The target is a DUF2007 domain-containing protein from Alphaproteobacteria.

Target sequence: MPLVTLDTLFDPMAAEMMRMRLEAGGIEAVVFDAGIASLIGSGVSGVRVMVLDEDEAAARALLAEL

Starting antibody Fv, numbered sequentially along each chain: VH: QVQLQESGPGLVKPSQTLSLTCTVSAYSISSGYRWNWIRQHPGKGLEWIGYIAAGDRTKYNPSLKSRVTISRDTSKNQFSLKLSSVTAADTAVYYCARHLAGTRTYSWGQGTTLTVSS VL: DIQMTQSPSSLSASVGDRVTITCRASQNIYNFFAWYQQKPGKVPKPLIYSASNLQSGVPSRFSGSGSGTDFTLTISSLQPEDVATYFCHQHISSPRTFGAGTKLELK

Predicted structure:
């Protein structure tokens, strides 16, 4: 899978802040609104912050510095 | 205005190592961008060689990985390509290119022709 | 490796014609897809990013559509300055790959 989920967040502002922080560090990130259908097992809507699989280690390291 | 400029020898003999340098102006190479090398062979399309990014993180095309090194010199605001053991198949126009966060397209340099000839 | 297959390899069209160029990825690349234009003797220039978004400064007669594996570049009314080779490109995985190009000529 070329895209990996770094986190699934319920606060869209928190997801956008994470995306912005990743992009400031040179890592492309996309935010996907998972919707209720995507999360039927959990029963809630979520927002996924996703990066390329080749960037996962760098993305997690960048976020961990905080 | 030119923001990426390639420089190199133009002509290299087979089996030698080519060395190209991209000089970056207007912005710091230490930024969070991906700094790419891409080449275009006559009669073939565009081929991505690799990039260097923040923390000296590199990615290389598997077809070239044993022969390629991409590095940067932040004090000179430059990044470089070394390709060892060249053959006629390495004759191409070599571009450096910046991959901007959020645009998903390259900003291309001017290109430099490299010919491998006996 | 993700192969990008462009069609046609070349075409001729008249000023004012609607031109369609296609590109197929060998696996799902979502919208991590771009179109580039290269005029003879010039460097490639971005046209379309994220499959359908027009790059700044590109005329509105250009449009892109598709997602996943099938992508289309359309020129609604061909102009003489559109003579070029057009490349598709994926950047979702390593190695990044380009299509072989479509050479567009004026009839």
């Amino acid at each position: 899978m070329p895209l990996v989920t770094l986190d699934t967040l319920f606060d869209p502002m928190a997801a956008e802040m994470m995306r912005m922080r990743l992009e400031a560090g040179g890592i492309e990130a996309v935010v996907f609104d998972a919707g209720i259908a995507s999360l039927i097992g959990s029963g809630v809507s979520g927002v996924r912050v996703m990066v390329l699989d080749e960037d996962e280690a760098a993305a997690r390291a960048l976020l961990a510095e905080l | 205005q030119v923001q990426l400029q390639e420089s190199g020898p133009g002509l290299v003999k087979p089996s030698q190592t080519l060395s190209l340098t991209c000089t970056v102006s207007a912005y710091s190479i230490s930024s969070g961008y991906r700094w790419n090398w891409i080449r275009q062979h006559p009669g073939k399309g565009l081929e991505w060689i690799g990039y260097i990014a923040a923390g000296d993180r590199t990615k290389y095309n598997p077809s070239l990985k044993s022969r390629v090194t991409i590095s940067r010199d932040t004090s000179k605001n430059q990044f470089s390509l070394k390709l060892s053991s060249v053959t006629a198949a390495d004759t191409a126009v070599y571009y450096c290119a910046r991959h901007l966060a959020g645009t998903r397209t390259y900003s291309w340099g001017q290109g430099t022709t490299l010919t491998v000839s006996s | 490796d993700i192969q990008m297959t462009q069609s046609p390899s070349s075409l001729s069209a008249s000023v004012g014609d609607r031109v369609t160029i296609t590109c197929r990825a060998s696996q799902n690349i979502y919208n991590f897809f771009a179109w580039y234009q290269q005029k003879p003797g010039k460097v490639p220039k971005p046209l379309i990013y994220s499959a359908s978004n027009l790059q700044s400064g590109v005329p509105s007669r250009f449009s892109g559509s598709g997602s996943g594996t099938d992508f289309t570049l359309t020129i609604s009314s061909l102009q003489p300055e559109d003579v070029a080779t057009y490349f598709c490109h994926q950047h979702i995985s390593s190695p990044r790959t380009f299509g072989a190009g479509t050479k567009l000529e004026l009839k």

All structures and effects on binding described here were computed, and none was measured.

## Design 1: tyrosines for arginines

Heavy-chain Arg34Tyr in CDR-H1 was paired with light-chain Arg96Tyr in CDR-L3. Arg34 had formed salt bridges with target Glu28 and Asp55, and Arg96 with target Glu54. The design greatly underperformed the starting antibody in silico and could not be placed reliably on the target. Tyrosine can hydrogen-bond but carries no positive charge, so the pair probably left these acidic residues poorly compensated.

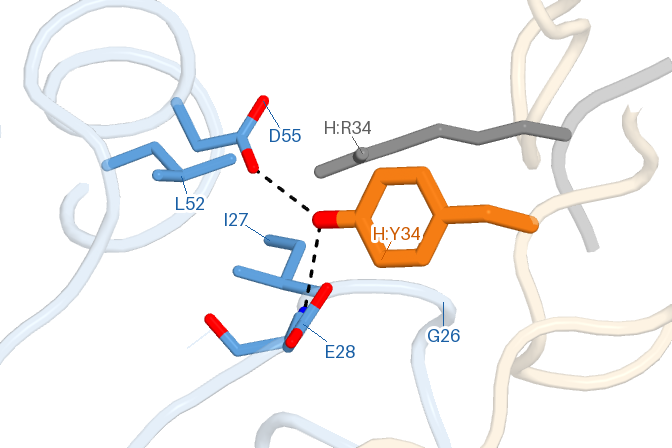
Heavy-chain Arg34Tyr near target Glu28 and Asp55, with the old side chain gray, the new one orange and target residues blue. Only one of the repeated predictions is pictured each time, with dashes for its possible hydrogen bonds; the discussion ignores those that don't recur across predictions.

## Design 2: an acid and a ring

Heavy-chain Gly32Glu changed a CDR-H1 residue that grazed target Gly25 and Gly26, while light-chain Ile92Phe changed a CDR-L3 residue resting against target Pro2. The pair was predicted to be deleterious. Its binding geometry was uncertain, so the contacts could not show whether added charge or bulk was responsible.

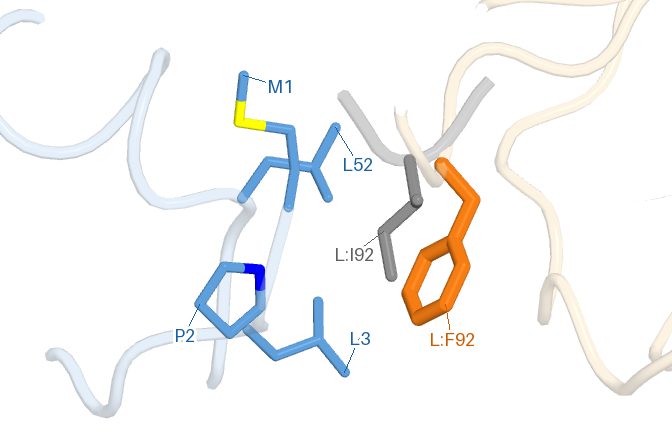
Light-chain Ile92Phe beside target Met1, Pro2, Leu3 and Leu52.

## Design 3: lysine in CDR-L1

Light-chain Phe32Lys replaced a ring that lay against target Leu3, Val30 and Leu52. This single edit was predicted to be strongly deleterious, and no dependable complex emerged. Those target side chains form a hydrophobic patch, which likely suited a broad nonpolar ring much better than a flexible, charged lysine.

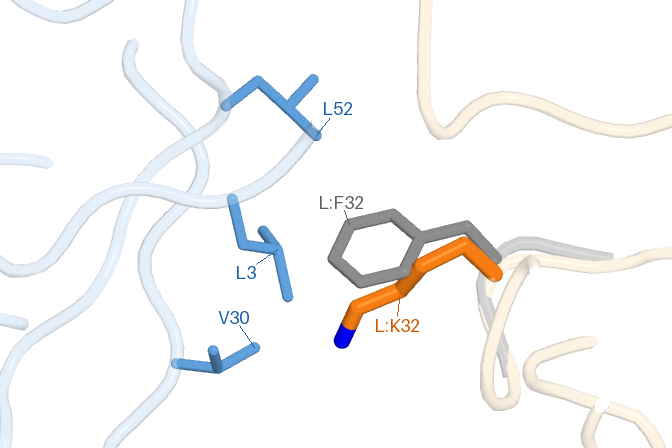
Light-chain Phe32Lys overlaid on the earlier pose, with target Leu3, Val30 and Leu52.

## Design 4: the CDR-L1 aromatics

Light-chain Tyr30His and Phe32Gly came together. Tyr30 had contacted target Met1 and Leu3, next to the patch under Phe32. In silico, the design underperformed the start by a wide margin, and its placement was unresolved. Glycine has no side chain to cover the patch, a plausible cause, although the histidine's effect could not be separated.

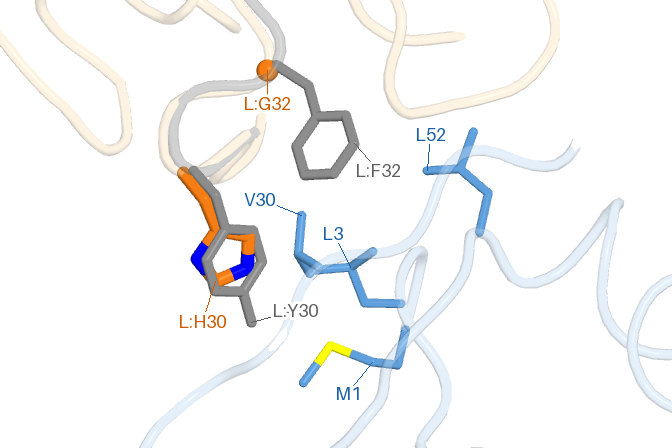
Light-chain Tyr30His and Phe32Gly superimposed on the earlier pose, with target Met1, Leu3, Val30 and Leu52.

## Design 5: leucine in CDR-H2

Heavy-chain Ala54Leu enlarged a residue that had no consistent contact with the target. The edit was predicted to be beneficial and was carried forward into the best design so far. Leucine just reached target Gly25. Its longer nonpolar side chain may have covered a little more surface, though so light a contact only partly explained the gain.

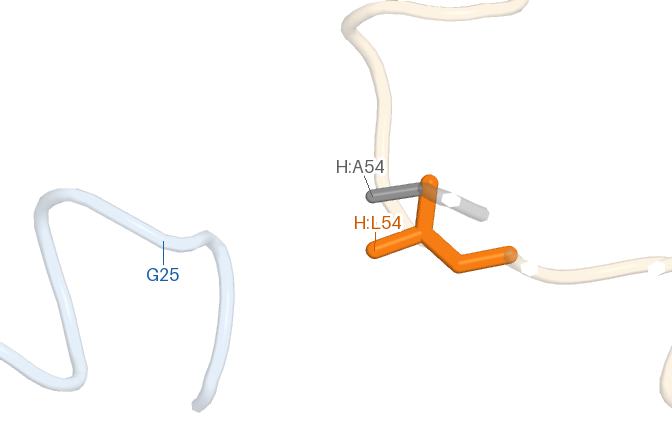
Heavy-chain Ala54Leu beside target Gly25.

## Design 6: exchanging light-chain side chains

Light-chain Phe32Ile and Ile92Phe swapped two hydrophobic side chains. Phe32 had covered target Leu3, Val30 and Leu52, and Ile92 had lain against target Pro2 and Leu3. The swap heavily underperformed the best design so far in silico, giving no trustworthy binding mode. Since overall composition was unchanged, the shape at each position apparently mattered.

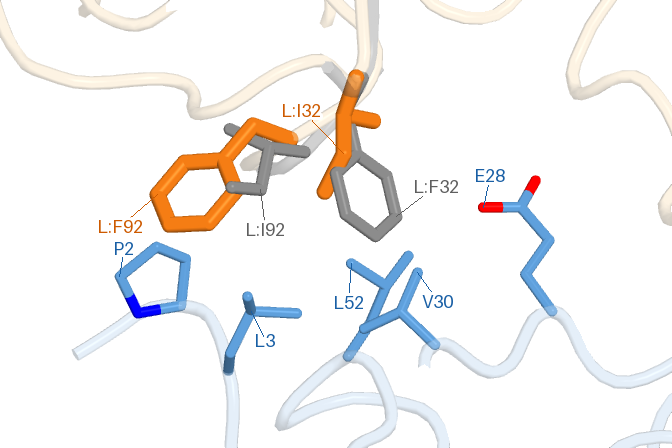
Light-chain Phe32Ile and Ile92Phe overlaid on the earlier pose, with target Pro2, Leu3, Val30 and Leu52.

## Design 7: CDR-H2 and CDR-L3

Heavy-chain Leu54Ala restored alanine where leucine had brushed target Gly25, and light-chain Ser93Leu replaced a serine in faint contact with target Pro2. The combination was predicted to be deleterious. Leu93 settled against Pro2, while Ala54 lost touch with the target. The extra light-chain packing seemingly did not make up for giving back the heavy-chain leucine.

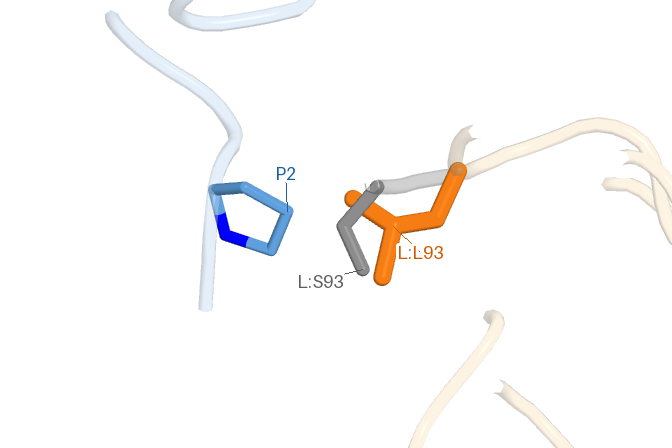
Light-chain Ser93Leu beside target Pro2.

## Design 8: isoleucine in CDR-L1

Light-chain Phe32Ile was made alone, replacing the ring over target Leu3, Val30 and Leu52. It underperformed in silico. Isoleucine kept only a glancing contact with Val30, suggesting that a smaller, branched side chain could not span the patch. The loss was milder than in design 6, implying that light-chain Ile92Phe had done additional harm there.

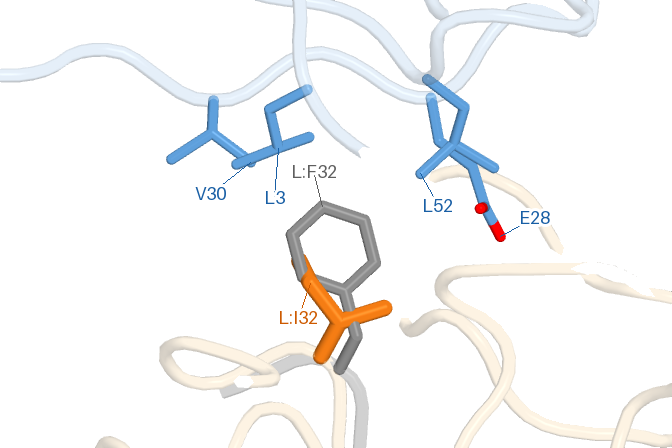
Light-chain Phe32Ile with target Leu3, Glu28, Val30 and Leu52.

## Design 9: CDR-H3 and CDR-L1

Heavy-chain Ala101Lys accompanied light-chain Phe32Leu. Ala101 had nestled against target Gly26 and Glu28, and Phe32 against the hydrophobic patch. Together the edits were predicted to be deleterious.

Lys101 only skimmed target Glu23, and Leu32 only skimmed target Glu28 and Val30. Elsewhere, heavy-chain Tyr33 gained packing against target Glu28 and a hydrogen bond to its backbone, and heavy-chain Leu54 sat more firmly on target Gly25. These gains apparently did not offset the looser fit at the edited positions.

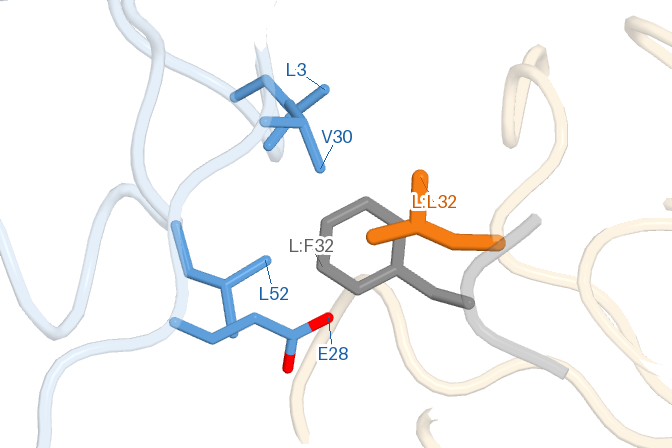
Light-chain Phe32Leu with target Leu3, Glu28, Val30 and Leu52.

## Design 10: an isomer and an amide

Heavy-chain Leu54Ile altered the residue grazing target Gly25, and light-chain Ser94Asn replaced a CDR-L3 serine hydrogen-bonded to target Glu54. This design underperformed the best design so far in silico. Ile54 still grazed Gly25, while Asn94 bonded to Glu54 through its own backbone. Serine's compact hydroxyl may have suited that carboxylate better, but the changed branching at position 54 could also have contributed.

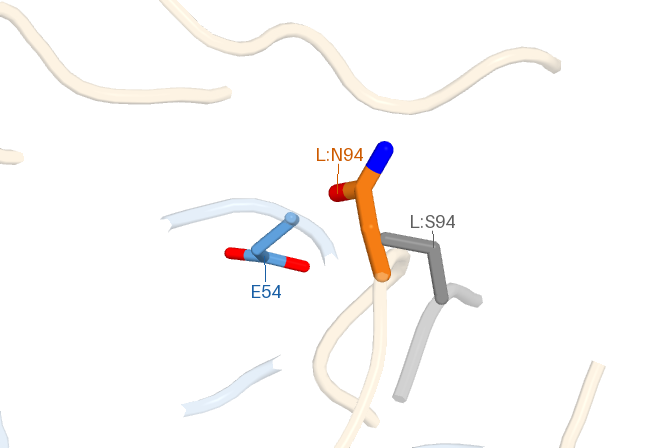
Light-chain Ser94Asn beside target Glu54.

## Design 11: size and charge in CDR-L3

Light-chain Ile92Trp and Arg96Asp changed the residue against target Pro2 and Leu3 and the salt-bridge partner of target Glu54, respectively. A strongly deleterious effect was predicted, with no well-defined complex. Aspartate would be expected to repel Glu54, and tryptophan may have crowded the target's N-terminus.

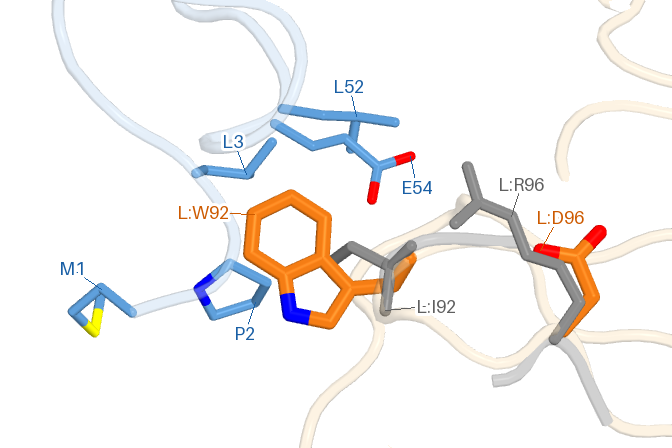
Light-chain Ile92Trp and Arg96Asp laid onto the earlier pose, with target Pro2, Leu3, Leu52 and Glu54.

## Design 12: arginines in the CDR3 loops

Heavy-chain Arg104Asn was combined with light-chain Arg96His. Arg104 had lain along target Glu28 and hydrogen-bonded to the backbone of target Ala29, while Arg96 had paired with target Glu54. The design underperformed in silico, and its orientation on the target was unclear. Histidine is shorter than arginine and mostly uncharged, so a lost Glu54 salt bridge was a plausible cause, though neither edit was isolated.

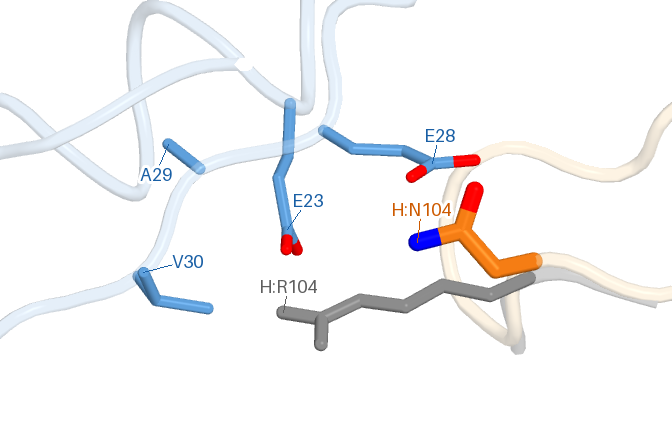
Heavy-chain Arg104Asn overlaid on the earlier pose, with target Glu23, Glu28, Ala29 and Val30.

## Design 13: basic side chains

Heavy-chain Arg104Lys kept the charge beside target Glu28 and Ala29, while light-chain Ile92Arg introduced one where isoleucine had touched target Pro2 and Leu3. The pair was predicted to be highly deleterious. No reliable contacts could be assigned. Placing arginine against nonpolar residues was the more drastic chemical change and seemed the likelier cause.

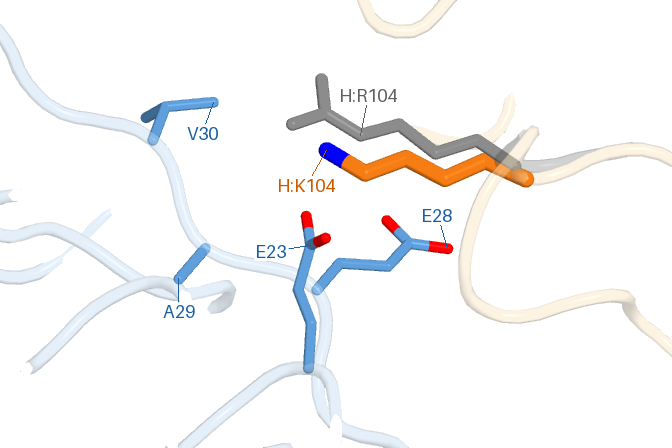
Heavy-chain Arg104Lys superimposed on the earlier pose, near target Glu28 and Ala29.

## Design 14: lysine and aspartate

Heavy-chain Arg57Lys in CDR-H2 came with light-chain Ile92Asp. Arg57 had rested on target Ala58, and Ile92 on target Pro2 and Leu3. The design underperformed severely in silico and had no settled pose. Aspartate is costly to bury against hydrophobic side chains, which may explain the result, although losing arginine's reach could also have mattered.

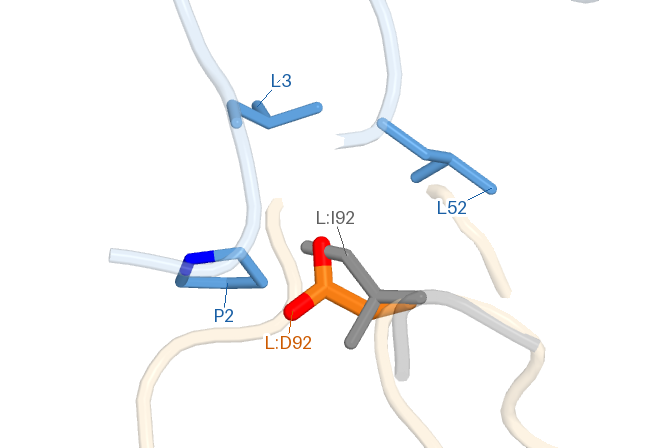
Light-chain Ile92Asp laid onto the earlier pose, with target Pro2, Leu3 and Leu52.

## Design 15: CDR-H1 and CDR-H3

Heavy-chain Gly32Ala and Leu100Asp changed residues that had no persistent target contact in the best design so far. The result greatly outperformed that design in silico, and both edits were kept.

Ala32 now pressed against target Gly25. Asp100 made no consistent contact, and heavy-chain Arg104 lost its hydrogen bond to the target Ala29 backbone. The added methyl may have filled a small gap or stiffened CDR-H1, and aspartate may have influenced the shape of CDR-H3. The contacts did not account for so large a gain, and neither edit could be credited alone.

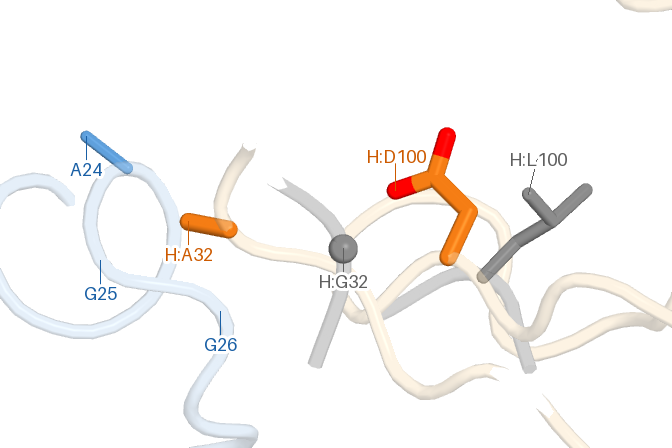
Heavy-chain Gly32Ala and Leu100Asp with target Ala24, Gly25 and Gly26.

## Design 16: CDR-H2 and CDR-H3

Heavy-chain Lys59Val and Arg104Gly each removed a positive charge. Lys59 had lightly touched target Glu54, and Arg104 by now formed a salt bridge with target Glu28. The pair was predicted to be beneficial and was carried forward.

Val59 and Gly104 made only marginal contact with those same acids, and light-chain Phe32 lost its packing against Glu28. However, heavy-chain His99 now packed against Glu28 and hydrogen-bonded to it, and heavy-chain Arg34 gained a hydrogen bond to the target Gly26 backbone. Removing the long arginine may have let His99 approach, though the valine's share remained unknown.

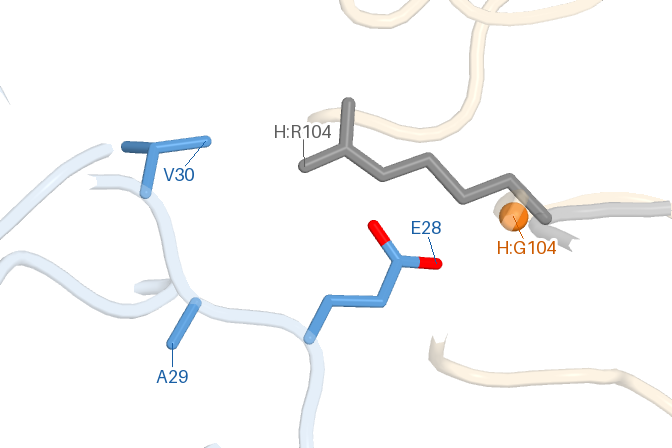
Heavy-chain Arg104Gly with target Glu28, Ala29 and Val30.

## The resulting antibody

Design 16 was the best overall and far outperformed the start in silico, with a confidently modelled interface. It carried heavy-chain Gly32Ala, Ala54Leu, Lys59Val, Leu100Asp and Arg104Gly, with the light chain unchanged.

Final sequence: VH: QVQLQESGPGLVKPSQTLSLTCTVSAYSISSAYRWNWIRQHPGKGLEWIGYIALGDRTVYNPSLKSRVTISRDTSKNQFSLKLSSVTAADTAVYYCARHDAGTGTYSWGQGTTLTVSS VL: DIQMTQSPSSLSASVGDRVTITCRASQNIYNFFAWYQQKPGKVPKPLIYSASNLQSGVPSRFSGSGSGTDFTLTISSLQPEDVATYFCHQHISSPRTFGAGTKLELK

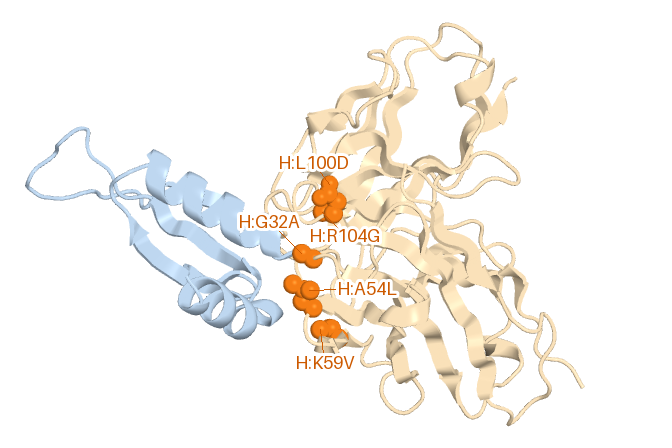
The whole final complex, with the target pale blue, the binder pale orange and side chains that differ from the start as orange spheres.

## What the predictions favor

Over target Leu3, Val30 and Leu52, the predictions favored the aromatic ring of light-chain Phe32. This was the clearest preference, since isoleucine and lysine each underperformed as single edits. Nearby, light-chain Tyr30 covered target Leu3 and the target's own Phe32, and light-chain Ile92 covered target Pro2 and Leu3. Every design with an aromatic or charged residue at position 92 underperformed, though always alongside another edit.

Target Glu54 and Asp55 were best served by positive charges and hydrogen-bond donors: heavy-chain Arg34, Tyr51 and Arg57, and light-chain Ser94 and Arg96. Target Glu28 did not appear to need a salt bridge, ending with hydrogen bonds from heavy-chain His99 and light-chain His91, and with glycine at heavy-chain position 104.

Around target Gly25 and Gly26, the favored design used nonpolar side chains: small alanines at heavy-chain positions 32 and 101, and a longer leucine at 54. Heavy-chain Asp100 ended near the like charge of target Glu23, so its presence in a successful pair does not establish it as ideal.

The predictions argue against shrinking light-chain Phe32, putting charge on the hydrophobic patch, enlarging light-chain Ile92, or stripping the arginines that face target Glu54 and Asp55.